An arginine on one of the target's helices stood out at this site, because all three helices of the starting binder reached toward it. The target was a two-component transcriptional regulator from Pseudomonadota, possibly a single domain of it, and the binder was a 63-residue miniprotein.

Target sequence: MDTLTLDPSSHRVTVDGEALEMGPTEFRLLHFFMTHPERVYSRSQLLDRVWGRNTYVEERTVDVHILRLRKVLAPSGCDRFVQTVRGAGYRFSLQA

Starting binder: SEAELNALVEEEFEEAAENPRVRRRARRARRRYRRARRRGEDLDDVMDELNELNEEALREEAQ

The two are predicted to dock like this:
């Protein structure tokens, strides 16, 4: 099983020791998911937790950054952990 | 801005439409997106569809 690792202090993400490059928003999104696995979060909940409560950011922003996060994770196969729950939102699950 | 966000969403539909396994569904979903956006309707379902198409396209490429 691939080992996905995130270091908040260095802003570094690796899978089996191989560095993954991602934008700062994708990093924050992945960090939130890895610290809150298995629970479904709606778009509005993800906006509040990852973008902040004082943003007037459109909810489609969440969808775009999920897509980008999956693309970064895809070569390693770790994109399977980021799951769309149709009609409810998104979940991060290591049991995928 | 809404215009910048829309451009990013359109880019994702365009990329999905280049993958032959999901191309027709991606083009159909893109038309639904444009119609809903123009009418000011809820976009959640079509954005869910785009994300599901992305999942399908990525799984085929990862093999």
């Amino acid at each position: 099983m691939d080992t996905l690792t995130l270091d908040p202090s260095s802003h570094r993400v690796t899978v089996d020791g191989e560095a993954l490059e991602m934008g700062p928003t994708e990093f924050r999104l992945l960090h939130f998911f890895m610290t809150h696995p298995e629970r479904v979060y709606s778009r509005s909940q993800l906006l509040d937790r990852v973008w902040g409560r004082n943003t007037y950011v459109e909810e489609r922003t969440v969808d775009v950054h999920i897509l980008r996060l999956r693309k970064v994770l895809a070569p390693s196969g770790c994109d399977r952990f980021v799951q769309t729950v149709r009609g409810a939102g998104y979940r991060f699950s290591l049991q995928a | 801005s809404e215009a910048e966000l829309n451009a990013l969403v359109e880019e994702e539909f365009e990329e999905a439409a280049e993958n032959p396994r999901v191309r027709r569904r991606a083009r159909r979903a893109r038309r639904r997106y444009r119609r809903a956006r123009r009418r000011g309707e809820d976009l959640d379902d079509v954005m869910d569809e785009l994300n599901e198409l992305n999942e399908e396209a990525l799984r085929e490429e990862a093999q």

All structures and outcomes here were inferred from computational predictions, and none was measured.

That arginine, target R60, shared a largely basic surface with R43, R68, R70, K71 and R86, among which lay the nonpolar V64, I66 and L67. Each trial made one or more replacements in the parent, meaning the best design so far, and only a predicted gain was carried forward.

Trial 1 made the replacement M47G in binder helix 3, where the methionine had rested against target R60 and D63. The result was a predicted loss. The glycine could not be placed with confidence, so any explanation is tentative, but glycine offers no side chain for packing and tends to loosen helices.

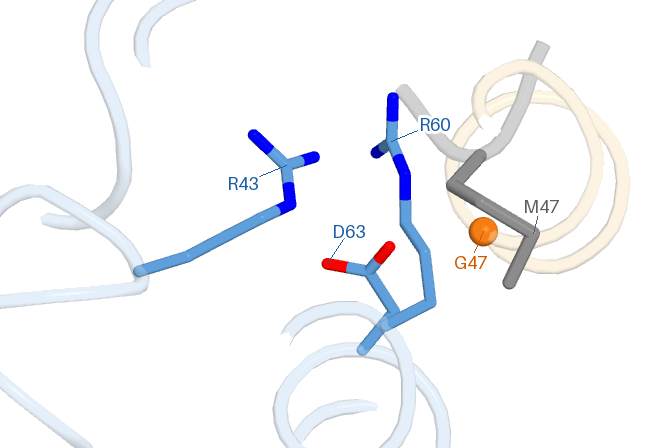
M47G, with the old side chain in gray, the new residue in orange and target R43, R60 and D63 in blue. Only one of the repeated predictions is pictured each time, with dashes for its possible hydrogen bonds; the text counts only contacts that most of the models share.

Trial 2, D44N, changed a helix 3 aspartate that touched target R43 and sat near the likewise negative E59. It brought a predicted gain, and N44 joined the parent. The asparagine stayed against R43 and hydrogen-bonded to E59, suggesting that a neutral amide relieved repulsion while keeping the shape.

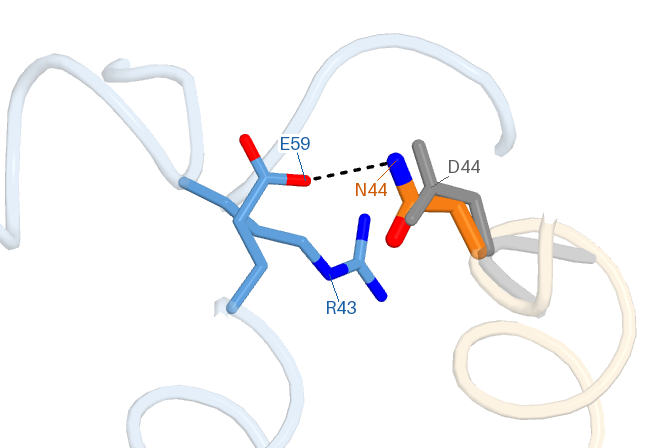
D44N beside target R43 and E59.

In trial 3, L5N replaced a helix 1 leucine lying against target E58 and R60. The prediction was essentially unchanged, and L5 stayed. The asparagine hydrogen-bonded to target T61 and the backbones of Y56 and E58, but binder N44 and D45 lost polar links elsewhere, so the changes may have cancelled.

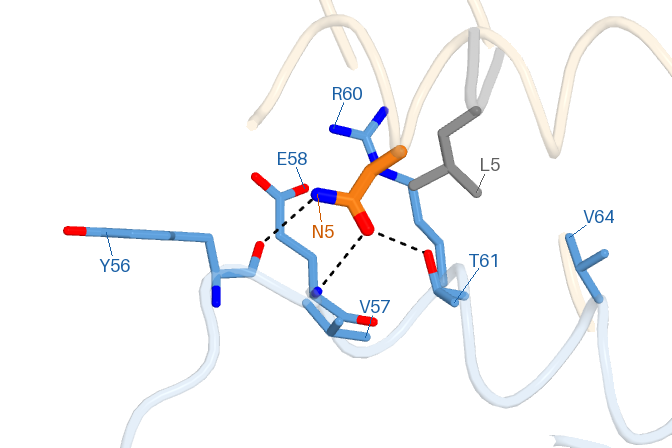
L5N among target Y56, E58, R60 and T61.

Trial 4, N51Q, lengthened a helix 3 amide that touched target L67, T84 and Y90 and hydrogen-bonded to R70 and Y90. A predicted gain followed, and Q51 was kept. Glutamine preserved those contacts while also reaching target I66 and bonding to the backbone of D63. Its extra methylene probably let it fill the site more completely.

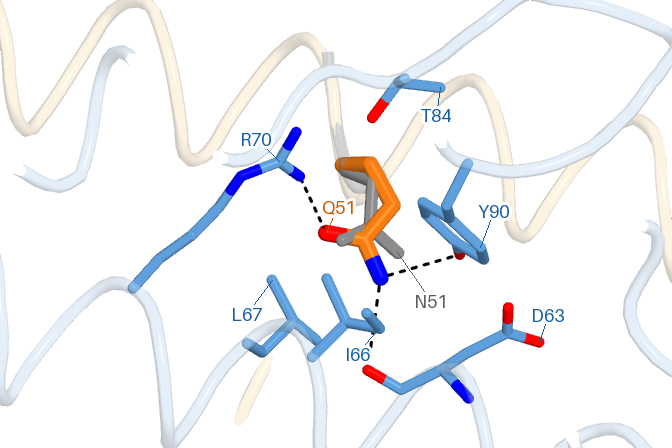
N51Q with target D63, I66, L67, R70, T84 and Y90.

Near the end of helix 3, binder L58 leaned on target R70 and A74, and trial 5 tested L58M. The predicted loss was large. Methionine added contact with target K71, but binder Y33, N44 and E52 each gave up an interaction. The longer side chain may have disturbed the fit farther along the interface.

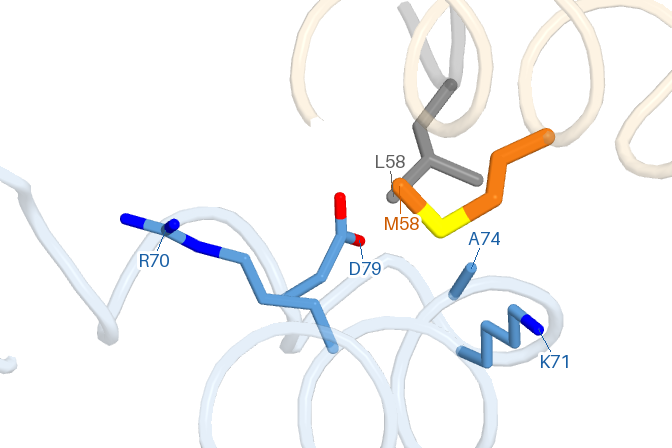
L58M near target R70, K71, A74 and D79.

Trial 6 paired E12W in helix 1 with N54A in helix 3. Both old residues touched target L67, and E12 also formed a salt bridge with K71. Together they gave a predicted loss. A54 still met L67, but the tryptophan found no stable partner, and the binder shifted, breaking the bonds from its E2 and Y33 to target R60. Neither replacement could be blamed alone.

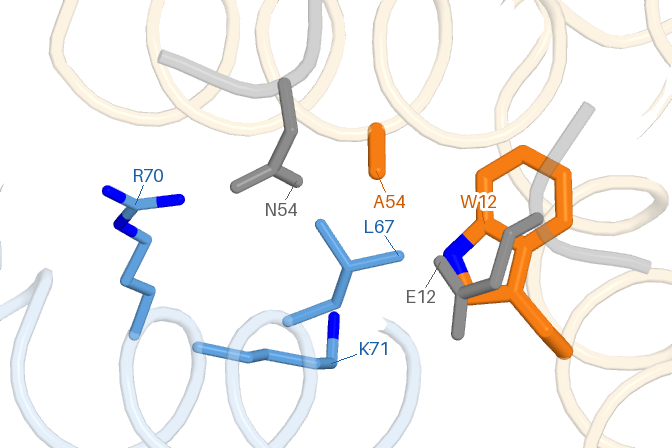
E12W and N54A with target L67, R70 and K71.

Trial 7 combined N19H in a binder loop with E61A in helix 3, both at positions without lasting target contact. The pair entered the parent with a predicted gain. Neither new residue engaged the target either, so the contacts did not explain the result.

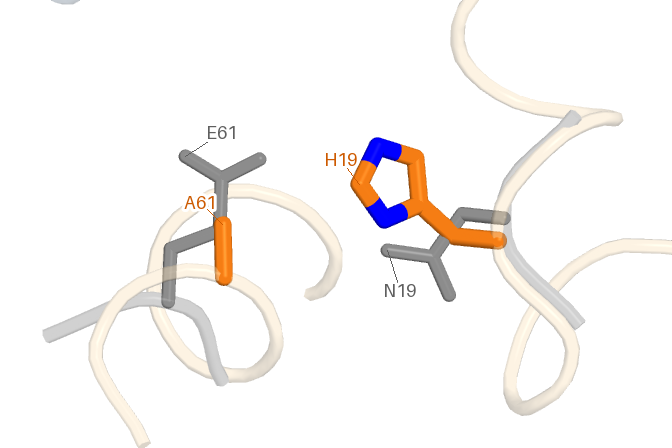
N19H and E61A, with no target residue near enough to draw.

Trial 8 made R37A, Q51S and L58V together. Binder R37, in helix 2, sat near the similarly charged target R60; Q51 nestled among target D63, I66, L67, T84 and Y90; and L58 met target R70 and A74. This produced a large predicted loss. A37 made no lasting contact, and V58 touched target A74 and D79. Serine bonded to R70, T84 and Y90 but no longer reached D63, I66 or L67, a plausible cost that could not be separated from the other replacements.

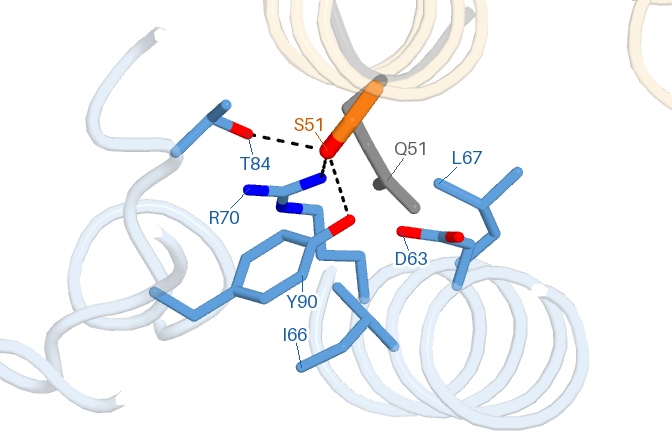
Q51S with target D63, I66, L67, R70, T84 and Y90.

Trial 9, M47H, returned to the methionine lying against target R60 and D63. A large predicted loss resulted. Histidine touched only R60, which lost its bonds to binder E2 and Y33. Taken with the glycine result, this suggested that the position needed a long, flexible, nonpolar side chain spanning both target residues.

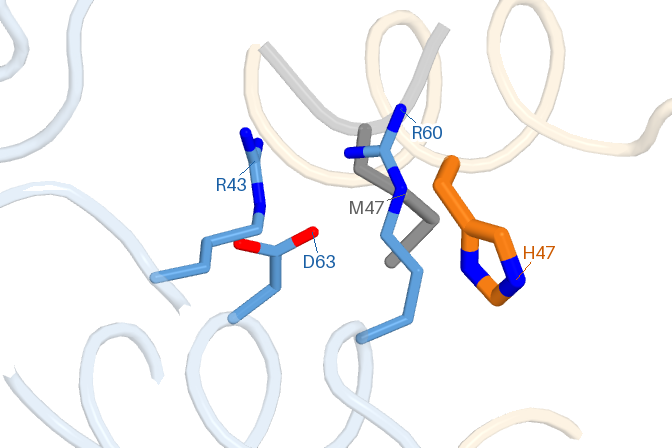
M47H beside target R43, R60 and D63.

Trial 10 introduced L5F, D48H and L58F. Binder L5 had touched target E58 and R60, and binder L58 target R70 and A74. D48, in helix 3, had paired with target R43, touched R86 and bonded to the G87 backbone. The combination suffered a large predicted loss. In a shifted pose, F5 met target R60 and V64, F58 met K71, and H48 had no consistent partner. Losing the aspartate's network may have mattered, though either new phenylalanine could have contributed.

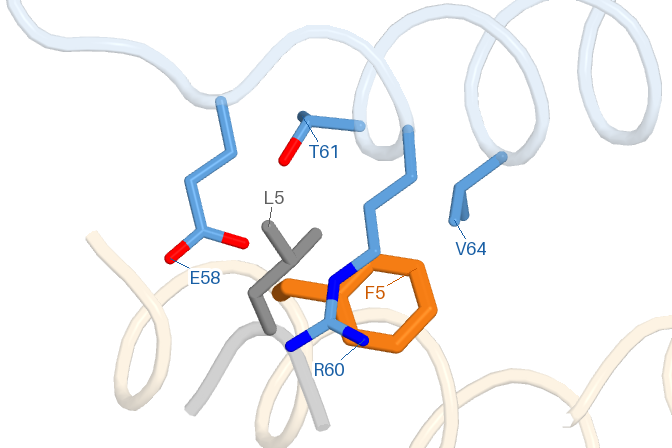
L5F among target E58, R60, T61 and V64.

Trial 11 joined N6D, at a helix 1 residue that only grazed target R60, with L58M, at the leucine against target R70 and A74. It ended in a predicted loss. D6 formed a salt bridge with R60, while M58 kept only R70. Methionine was the likelier culprit given trial 5, but D6 was never tested alone.

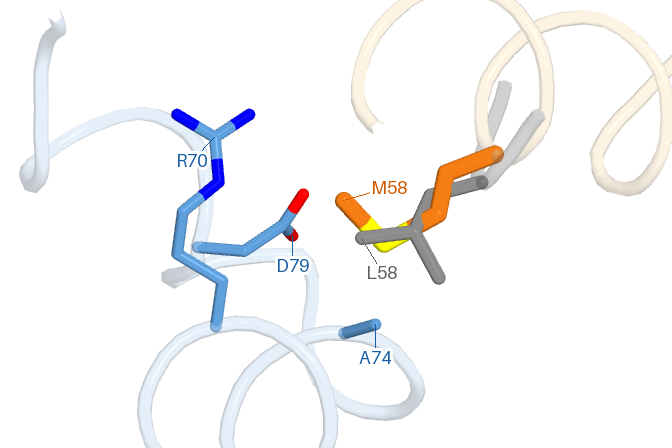
L58M near target R70, A74 and D79.

In trial 12, Q51H replaced the glutamine that bonded to target Y90 and the D63 backbone while touching I66, L67 and T84. The prediction showed a large loss. Histidine retained all those contacts, so they offered no explanation. Its rigid ring may have made them with poorer geometry.

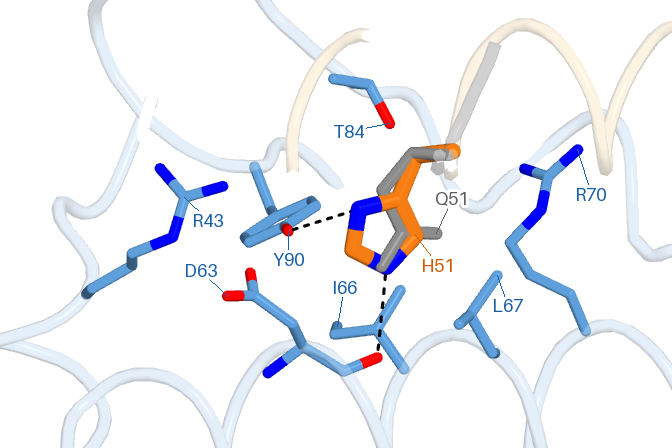
Q51H with target D63, I66, L67, T84 and Y90.

Trial 13, Y33F, removed the hydroxyl from a helix 2 tyrosine that lay against target R60 and hydrogen-bonded to it. This caused a large predicted loss. Phenylalanine had no lasting hold on the target, the binder moved, and its E2 parted from R60. The hydroxyl probably helped hold that arginine in place.

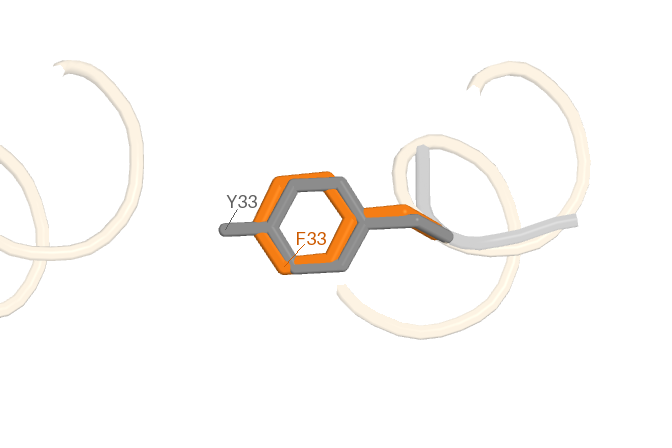
Y33F, with the old binder overlaid on the new pose and no target residue near enough to draw.

Trial 14, E2Y, replaced the helix 1 glutamate that formed a salt bridge with target R60. Here too the predicted loss was large. Tyrosine settled against target E58, the pose changed, and binder Y33 lost R60. E2 and Y33 thus appeared to support each other, since replacing either released the other.

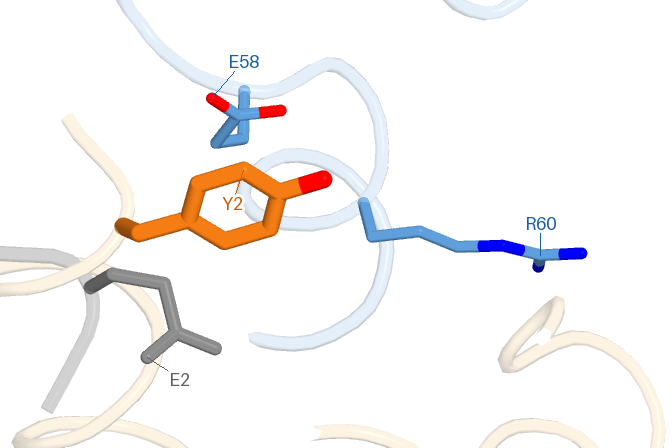
E2Y beside target E58 and R60.

Trial 15 combined E12W, at the glutamate contacting target L67 and K71, with M47G, at the methionine contacting target R60 and D63. The outcome was a large predicted loss. W12 touched L67, while G47 merely brushed target R43 and D63. Removing methionine was probably costly, as in trials 1 and 9, though the tryptophan's share was unresolved.

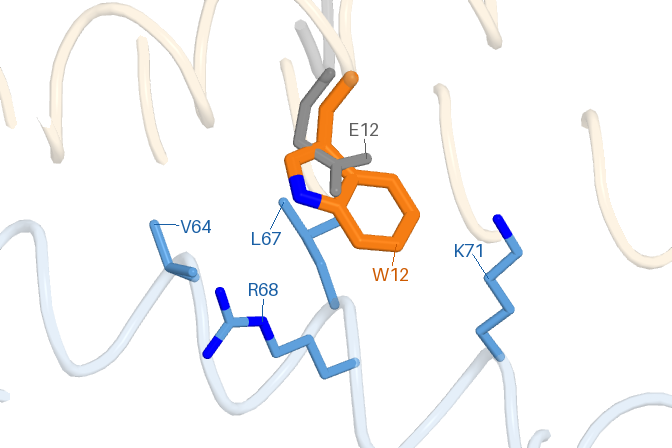
E12W with target V64, L67, R68 and K71.

Trial 16 made E12W, E18R and L58D. Binder E12 had contacted target L67 and K71, E18 in helix 1 had no regular partner, and L58 had rested on target R70 and A74. The set yielded a predicted gain and was kept. W12 spread across target L67, R68 and K71, while R18 remained unengaged. D58 formed a salt bridge with K71 despite the nearby negative charge of target D79. It may have made up for the bridge lost with E12, which would fit the tryptophan's earlier results, but no single replacement could be credited.

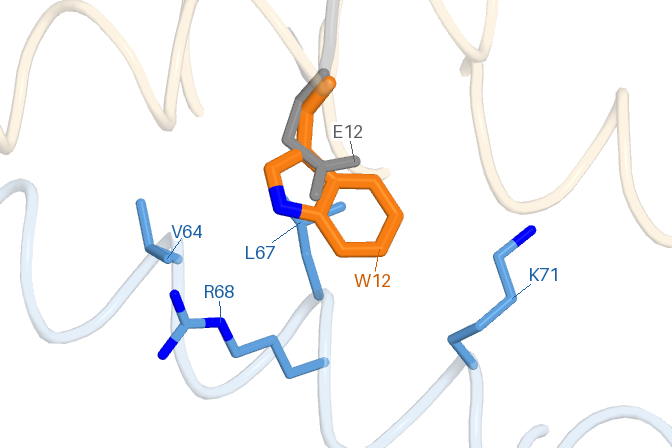
E12W with target V64, L67, R68 and K71.

That design was the best overall, a large predicted gain over the start, and it carried E12W, E18R, N19H, D44N, N51Q, L58D and E61A.

Final binder: SEAELNALVEEWFEEAARHPRVRRRARRARRRYRRARRRGEDLNDVMDELQELNEEADREAAQ

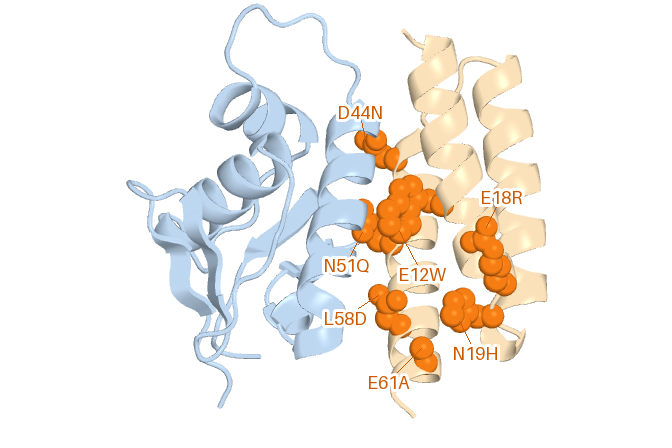
The final complex, with the target in pale blue, the binder in pale orange and side chains that differ from the start as orange spheres.

The predictions favored a binder that surrounded target R60 with a carboxylate at position 2, a tyrosine at 33 and a methionine at 47. They preferred a neutral amide at binder position 44, near target E59, and glutamine over asparagine or histidine at 51, between target D63 and Y90. The best design also kept acidic residues at 15, 45, 48, 49, 52 and 55 facing the target's basic side chains, though none was tested alone. Tryptophan at binder position 12 was favored only alongside R18 and D58. The changes to avoid, by these predictions, were removing the polar groups that held target R60, putting glycine or histidine at binder position 47, and placing methionine at 58, where valine and phenylalanine also appeared only in losing combinations.